# Substitutions in a minibinder against a C-type lectin domain-containing protein

The target was a C-type lectin domain-containing protein.

Target sequence: MRANHLDNAFLMSVWKCCPEGWRPFQESCYYFSDDQMPWNESQQKCSGMGSQLVVINTEAEQEIQMKYRQNGINLYIGLQAQEAGQWRWADQTPYNVTAAFWRPGEPSDDPNELCVVIHHKTENLQNWNDVPCTTRSSRICETAAETL

Starting minibinder: MEEKILRVFLQPVSSKNGDFKITLLYEDNELTKTITREEMPNLDEILDEMLEEFKKIIEEREKQ

Predicted starting complex, target first:
Amino acid sequence: MRANHLDNAFLMSVWKCCPEGWRPFQESCYYFSDDQMPWNESQQKCSGMGSQLVVINTEAEQEIQMKYRQNGINLYIGLQAQEAGQWRWADQTPYNVTAAFWRPGEPSDDPNELCVVIHHKTENLQNWNDVPCTTRSSRICETAAETL
Amino acid sequence: MEEKILRVFLQPVSSKNGDFKITLLYEDNELTKTITREEMPNLDEILDEMLEEFKKIIEEREKQ
């Protein structure tokens, strides 16, 4: 018996669950907010939904975040620094500069810009911008999809 | 990290109506359908049709 790659992939399917209004991708569910608030409040809102501010590890994940964003809205991600240049992910995943999607010339050396948004006017994947953590912005929350 | 499996996502759509959404994901392809309460007895048939439609979509895209 011979099966094509789609027949094999479909036989080995995995069933998952995401909450209403969340965007599914791979092992995770993503929520794109409409409301705006500072970074710490954004993280608290994600935590209240059983999630965290998004941690972006791959180009595929970055492409999904760009695909679903609303025009004109910046989106906080889970990257923050305590001092300029010392970036850390909200889930303690090590920061890897070669896997980052900064706008050209970012991050700045400004000691007051310690949080990161996806910048609304940048039309390509290199769209991370550092901002003061008190900046009001929408957010992307991420949680693991429940496997059924 | 190569994702060559089919993932099937189930999500509620308005809890009052009992509707839910099925999303098929394979690589960067997706197909979504909302399943109504009236369609629930036929879910197996509907899913089979979604899967066949999804295969055709993927095969056509792979030809290009």
């Amino acid at each position: 018996m011979r099966a094509n790659h789609l027949d094999n992939a479909f036989l080995m399917s995995v069933w998952k669950c995401c909450p209403e209004g969340w965007r599914p991708f791979q092992e995770s569910c993503y929520y794109f907010s409409d409301d705006q608030m500072p970074w710490n409040e954004s993280q608290q809102k994600c935590s209240g939904m059983g999630s965290q501010l998004v941690v972006i590890n791959t180009e595929a994940e970055q492409e999904i975040q760009m695909k679903y964003r609303q025009n004109g809205i910046n989106l906080y991600i889970g990257l923050q620094a305590q001092e300029a240049g010392q970036w850390r992910w909200a889930d303690q995943t090590p920061y890897n500069v070669t896997a980052a999607f900064w706008r050209p010339g970012e991050p700045s050396d400004d000691p007051n810009e310690l949080c990161v948004v996806i910048h609304h006017k940048t039309e390509n994947l290199q769209n991370w911008n550092d901002v003061p953590c008190t900046t009001r912005s929408s957010r992307i929350c991420e949680t693991a999809a429940e496997t059924l | 990290m190569e994702e060559k499996i089919l993932r099937v996502f189930l999500q509620p759509v308005s809890s009052k109506n009992g509707d839910f959404k099925i999303t098929l994901l394979y690589e960067d392809n997706e197909l979504t359908k909302t399943i109504t309460r009236e369609e629930m007895p036929n879910l197996d048939e509907i899913l089979d049709e979604m899967l066949e439609e999804f295969k055709k979509i993927i095969e056509e895209r792979e030809k290009q």

All structures and outcomes here came from computation, not from experimental measurement.

1. Q11H+S14N was made on the starting design, the first parent sequence. Binder Gln11, on the first strand, lay against target Cys18 and hydrogen-bonded to the backbone of Pro19 and Trp22, while the binder's loop residue Ser14 bonded through its backbone to target Glu20. This variant vs. the parent sequence in predicted binding: advantage to the parent, which was kept. The variant could not be placed reliably on the target, perhaps because a histidine ring cannot reproduce the reach and hydrogen-bond geometry of glutamine.

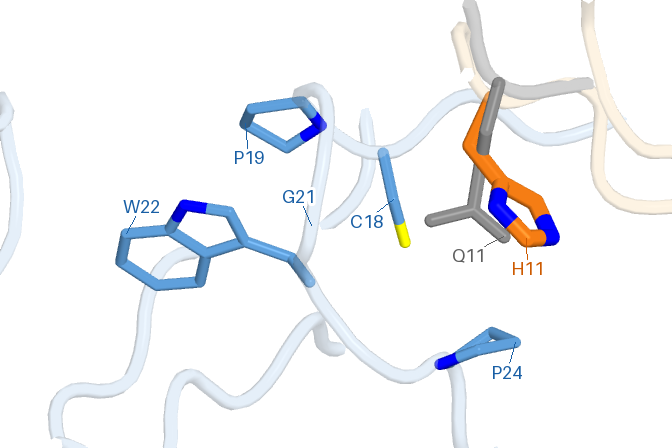
Q11H beside target Cys18, Pro19 and Trp22, with the old side chain in gray, the new one in orange and target residues in blue. Each close-up shows one of several predicted models, with close polar atoms joined by dashes; the discussion ignores those that don't recur across predictions.

2. R7E+Q11R changed Gln11 together with its strand neighbor Arg7, which formed a salt bridge with target Glu27 and a hydrogen bond to the backbone of Gln26. Relative to the parent sequence, the pair seemed to strongly disfavor predicted complex formation and was dropped. No dependable binding mode emerged. A glutamate facing target Glu27 would plausibly turn attraction into repulsion, though losing Gln11 may also have mattered.

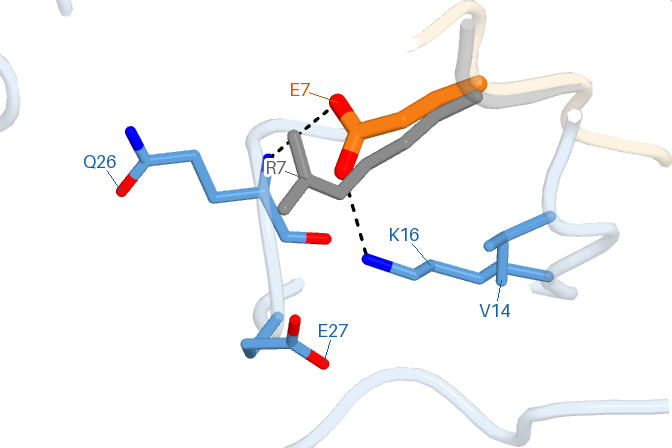
R7E near target Lys16, Gln26 and Glu27.

3. F9W+L25Y enlarged two binder residues that shared target Pro24: Phe9 on the first strand, which also met target Lys16 and Cys18, and Leu25 on the second. The thing to know about this pair is that it greatly weakened the modelled interaction. The new contacts were uncertain, but two bigger rings may have crowded the same proline.

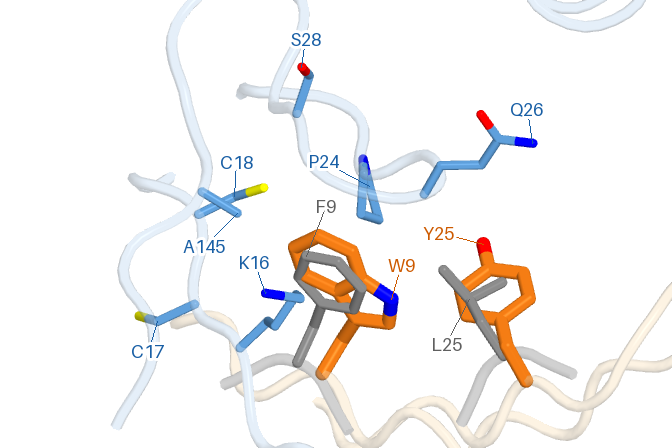
F9W+L25Y around target Lys16, Cys18 and Pro24.

4. L6F+L25P replaced Leu25 and the binder's loop residue Leu6, which rested against target Phe10 and Ser13 and paired its backbone with Val14. In predicted binding, the advantage went to the parent sequence. The variant's placement was unresolved. Proline lacks a backbone NH and generally suits strands poorly, so it may have distorted the second strand, although L6F could have contributed.

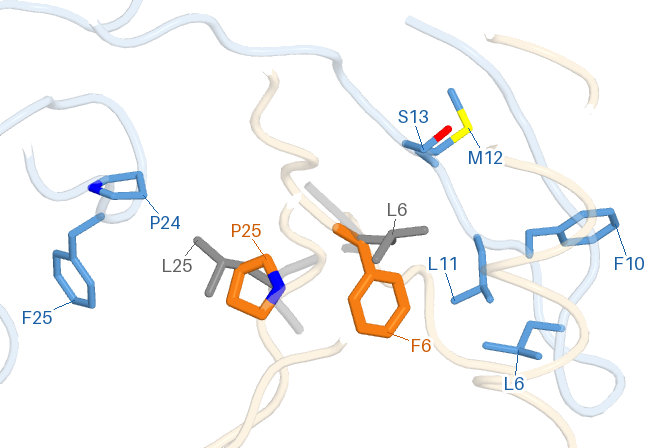
L6F+L25P with target Phe10, Ser13, Pro24 and Phe25.

5. E3D+K55N shortened binder Glu3, a loop residue that only grazed target Gln26, and the helix residue Lys55, which lay across target Leu6 and Phe10 and formed a salt bridge with Asp7. Relative to the parent sequence, this seemed to disfavor complex formation in the model. No trustworthy contacts were available. K55N looked the likelier cause, since asparagine offers neither lysine's charge nor its long nonpolar stem.

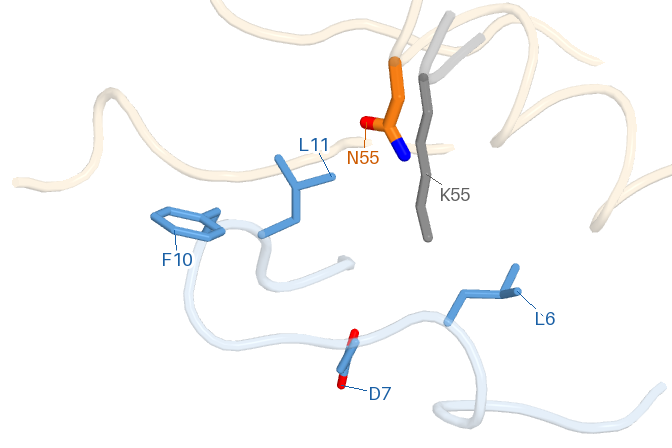
K55N near target Leu6, Asp7 and Phe10.

6. L6Y+V8I altered binder Leu6, next to target Phe10 and Ser13, and binder Val8, which touched target Trp15 and made backbone hydrogen bonds with Val14 and Lys16. The main point is that the predicted interaction became much weaker, so the parent stayed. The complex had no well-defined arrangement. Tyrosine's bulk and hydroxyl might fit badly where leucine sat, but this variant alone could not separate the substitutions.

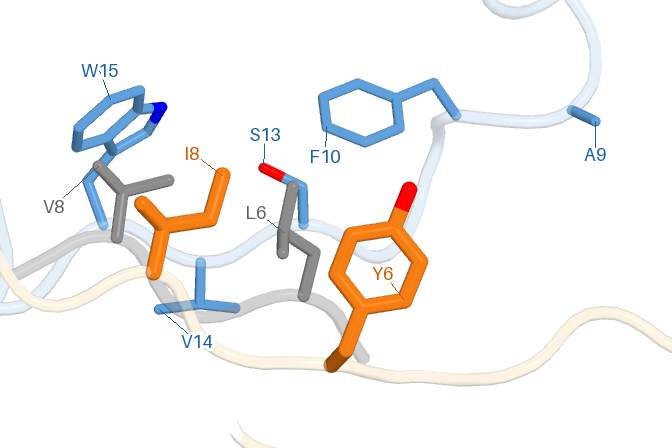
L6Y+V8I alongside target Phe10, Ser13, Val14 and Trp15.

7. Q11L+F54L put leucine in place of binder Gln11, with its hydrogen bonds to the target backbone, and the helix residue Phe54, which contacted target Phe10. This variant vs. the parent sequence in computed binding: a large advantage to the parent. With no reliable structure, the explanation was an inference: leucine's side chain cannot hydrogen-bond, and it offers an aromatic partner less surface than phenylalanine does.

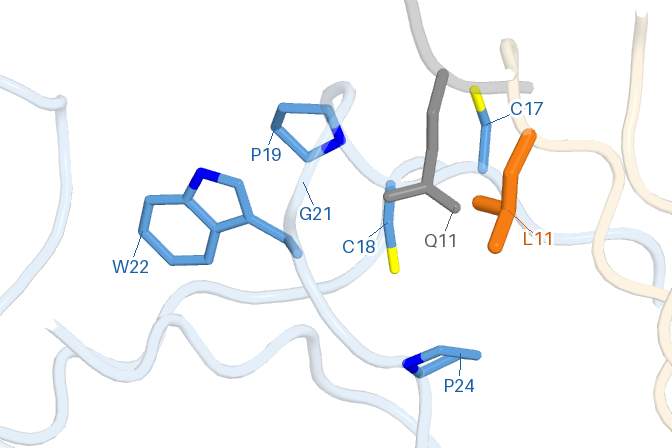
Q11L beside target Cys18, Pro19 and Trp22.

8. R7K+F54W exchanged like for like at binder Arg7, facing target Gln26 and Glu27, and binder Phe54, facing target Phe10. Relative to the parent sequence, it appeared to disfavor predicted complex formation. Where the new side chains sat remained unclear. Lysine keeps the charge but not arginine's broad hydrogen-bonding group, and tryptophan needs more room, so shape may have mattered at either site.

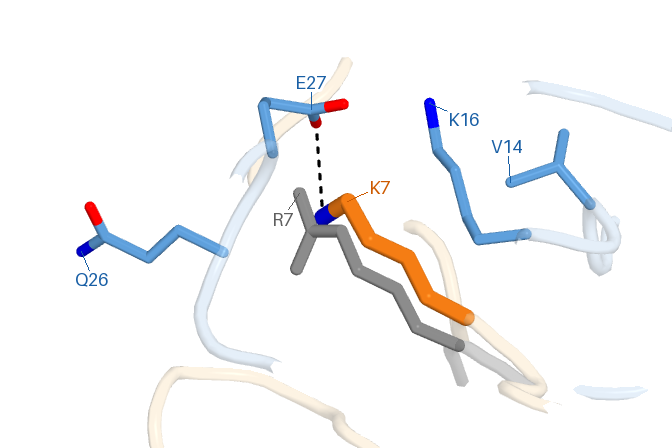
R7K near target Val14, Gln26 and Glu27.

9. F9L+L10F+E59R changed binder Phe9, over target Lys16, Cys18 and Pro24; binder Leu10, which touched target Trp15 and Leu148 and paired with the backbone of Lys16 and Cys18; and binder Glu59, on the helix against target Leu6. The upshot was a far weaker modelled interaction. No convincing docking arrangement was found. Swapping the aromatic and aliphatic side chains may have spoiled the strand's fit, with E59R's share unknown.

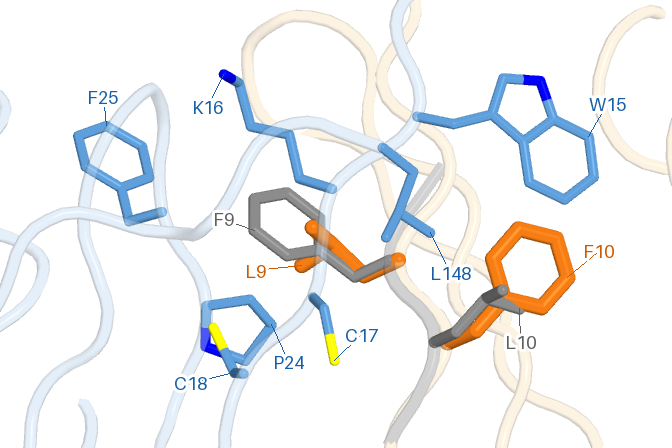
F9L+L10F laid onto the parent's pose, near target Trp15, Cys18, Pro24 and Leu148.

10. V8W+S14M enlarged binder Val8, beside target Trp15, and binder Ser14, whose backbone bonded to target Glu20. In predicted binding, the parent sequence held a wide advantage. The variant's position was uncertain, but an indole wedged against target Trp15 could have pushed the paired backbones apart.

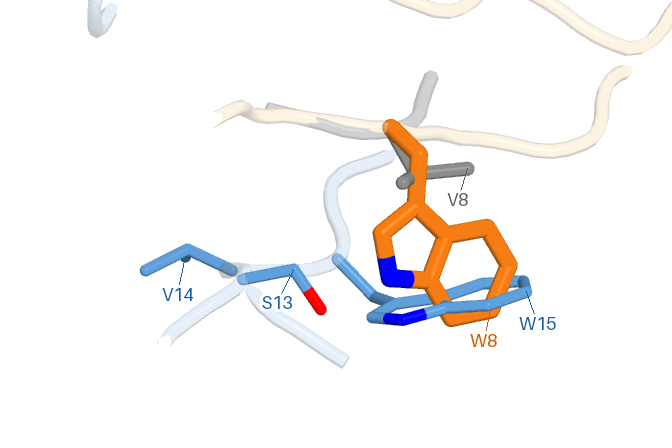
V8W laid onto the parent's pose, beside target Ser13, Val14 and Trp15.

11. F9Q+K55E removed the binder's Phe9 ring from target Lys16, Cys18 and Pro24, and reversed the charge of binder Lys55, the partner of target Asp7. Relative to the parent sequence, this seemed to heavily disfavor computed complex formation. New contacts could not be assigned. Lost nonpolar burial and repulsion from target Asp7 were both reasonable explanations.

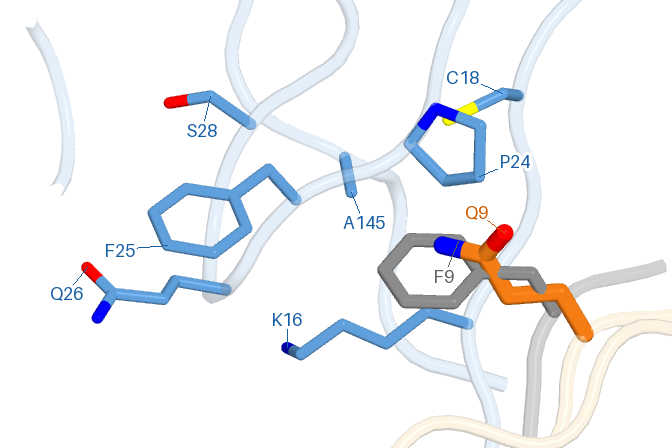
F9Q laid onto the parent's pose, among target Lys16, Cys18 and Pro24.

12. L6F+F9L swapped residue types between binder Leu6, at target Phe10 and Ser13, and binder Phe9, at target Lys16, Cys18 and Pro24. The thing to know about this swap is that it sharply weakened the predicted interaction. The model settled on no clear geometry. Both substitutions had appeared in earlier losing variants, suggesting that these sites needed particular shapes, although neither was tested alone.

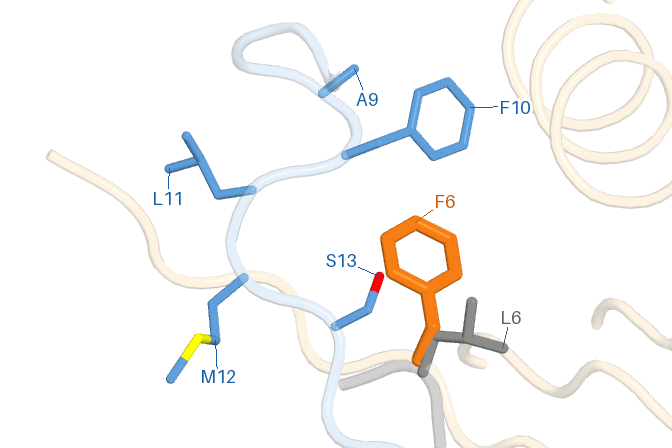
L6F near target Phe10, Met12 and Ser13.

13. V8I+Q11F lengthened binder Val8, next to target Trp15, and replaced the Gln11 amide that reached the backbone of target Pro19 and Trp22. This variant vs. the parent sequence in predicted binding: advantage to the parent, by a long way. Its contacts were unresolved. Every replacement of Gln11 had now accompanied a loss, which pointed toward a need for its hydrogen bonds.

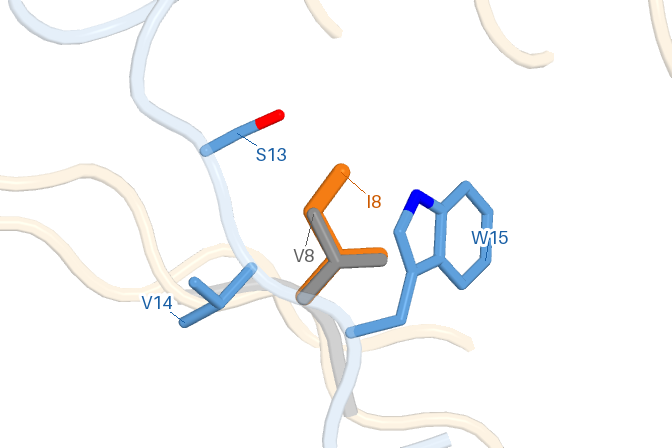
V8I beside target Ser13, Val14 and Trp15.

14. D28K+D44K reversed the charges of binder Asp28, in a loop, and Asp44, on the helix, neither of which had a consistent target contact. Relative to the parent sequence, the pair seemed to favor predicted complex formation, and it became the new parent. Binder Lys28 formed a salt bridge with target Glu63, while Lys44 still had no regular partner. Placing a positive charge near that acidic residue probably helped, though D44K might have acted through overall charge.

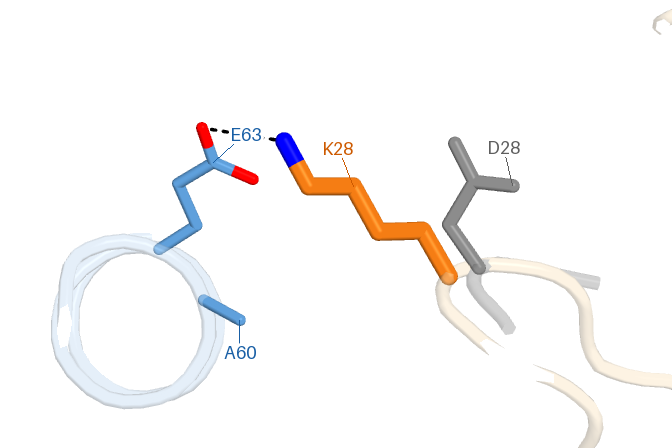
D28K near target Ala60 and Glu63.

15. R7A+L51K truncated binder Arg7, which in this parent contacted target Lys16, Gln26 and Glu27, and put a charge at the helix residue Leu51, which leaned on target Phe10. What matters here is that the computed interaction was much weaker, and the variant was discarded. It had no dependable placement. Alanine could not supply arginine's salt bridge or side-chain hydrogen bond, but the part played by L51K was still open.

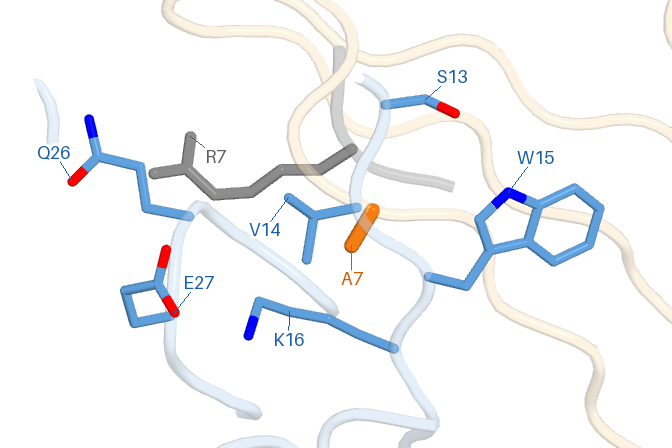
R7A laid onto the parent's pose, near target Lys16, Gln26 and Glu27.

16. V8I+L51K combined substitutions at binder Val8, against target Trp15, and binder Leu51, against target Phe10. In predicted binding, the advantage went to the variant, which became the parent sequence. Ile8 kept the backbone pairing and the target Trp15 contact while also reaching Ser13. Lys51 still met target Phe10, presumably through its nonpolar stem, and binder Tyr26 now touched that ring too. Fuller packing may explain the gain. In hindsight, L6Y, Q11F and R7A looked the likelier culprits in variants 6, 13 and 15.

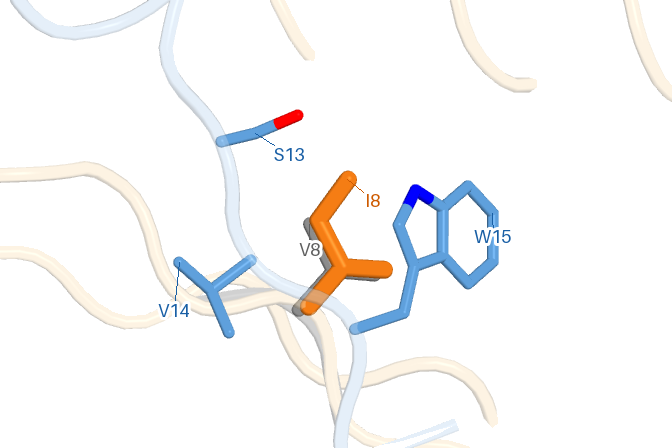
V8I with target Ser13, Val14 and Trp15.

17. F9E+L10Y+I58V changed binder Phe9, over target Lys16, Cys18 and Pro24; binder Leu10, beside target Trp15; and the helix residue Ile58, against target Leu6 and Phe10. Relative to the parent sequence, the combination seemed to strongly disfavor modelled complex formation and was not kept. No reliable structure resulted. Burying a carboxylate in place of the Phe9 ring would probably be costly, though the other substitutions may have added to the loss.

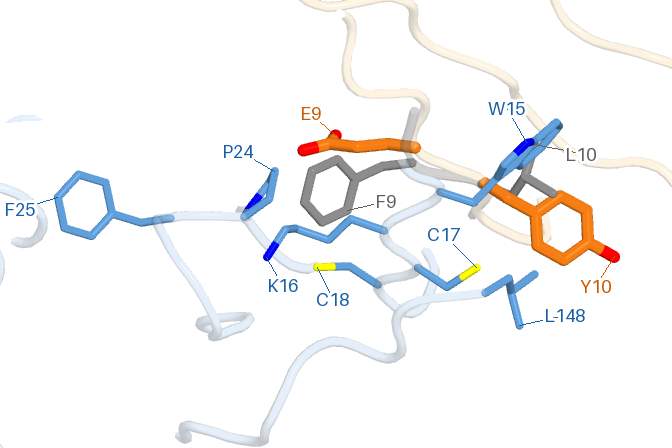
F9E+L10Y among target Trp15, Lys16, Cys18 and Pro24.

18. I8P+E62N replaced binder Ile8, whose backbone paired with target Val14 and Lys16, and the helix residue Glu62, which hydrogen-bonded to target His5. The thing to know about this pair is that it severely weakened the predicted interaction, leaving the parent in place. The binding mode was uncertain, but proline cannot donate a backbone hydrogen bond and likely broke the strand pairing.

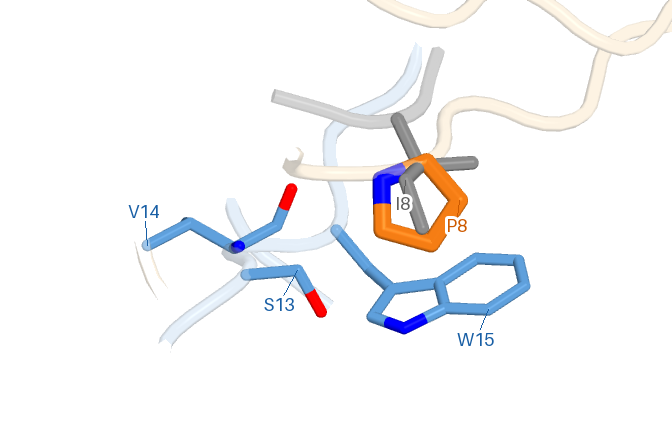
I8P laid onto the parent's pose, beside target Ser13, Val14 and Trp15.

19. R7Y+V13A+L25N changed binder Arg7, at target Gln26 and Glu27; the binder's loop residue Val13, which just brushed target Glu20; and binder Leu25, against target Pro24 and Phe25. This variant vs. the parent sequence in predicted binding: advantage to the variant, which was adopted. Tyr7 spread across target Val14, Lys16, Gln26 and Glu27, trading the Glu27 salt bridge for a hydrogen bond. Asn25 stayed against target Phe25 and bonded to the Gln26 backbone, as Arg7 had, while Ala13 remained marginal. Binder Phe9 gained target Phe25 and Gln26, and binder Lys28 gained a salt bridge with target Glu59. Binder Leu10, however, lost target Trp15 and its backbone bond to Cys18. Tyr7 and Asn25 may have divided arginine's polar role while adding packing, but no substitution was isolated.

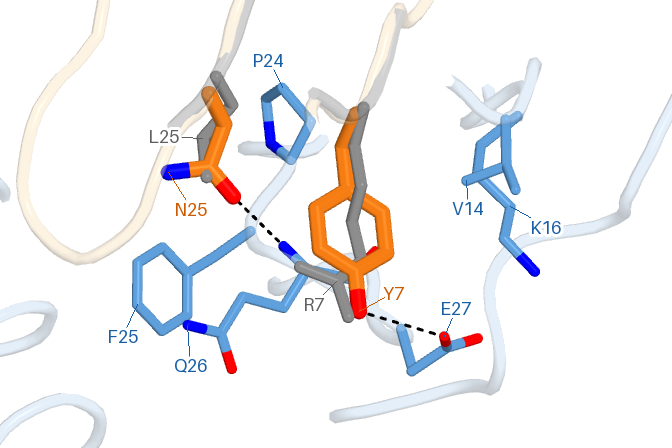
R7Y+L25N with target Val14, Lys16, Phe25, Gln26 and Glu27.

Variant 19 was the best design overall and was predicted to bind far better than the start. It carried R7Y+V8I+V13A+L25N+D28K+D44K+L51K.

Final sequence: MEEKILYIFLQPASSKNGDFKITLNYEKNELTKTITREEMPNLKEILDEMKEEFKKIIEEREKQ

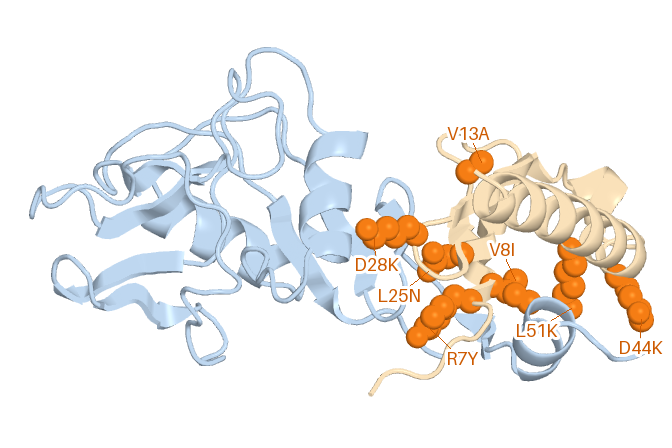
The whole final complex, with the target in pale blue, the binder in pale orange and side chains that differ from the start as orange spheres.

The predictions favored a binder whose backbone paired with target Val14 and Lys16 through positions 6, 8 and 10. Along that stretch, the preferred binder side chains were leucine at 6, a modest branched residue such as Ile8 beside target Trp15, phenylalanine at 9 over target Cys18 and Pro24, and glutamine at 11 to reach the backbone of target Pro19 and Trp22. Position 7 suited a large side chain able to both pack and bond with target Glu27. It did not need a charge, at least when tyrosine came with Asn25.

The predictions also favored covering target Leu6 and Phe10 with nonpolar surface from the binder's helix, supplied by Phe54, Ile58 and the lysines at 51 and 55. Complementary charges surrounded these contacts: binder Lys55 with target Asp7, binder Glu30 with target Lys67, and binder Lys28 with target Glu59 and Glu63.

Because substitutions always came in groups, the things to avoid were inferences. The predictions disfavored binders with proline in the strands, aromatic rings at 6, 8 or 10, replacements of Phe9 or Gln11, an acidic or very small residue at 7, or no positive charge at 55.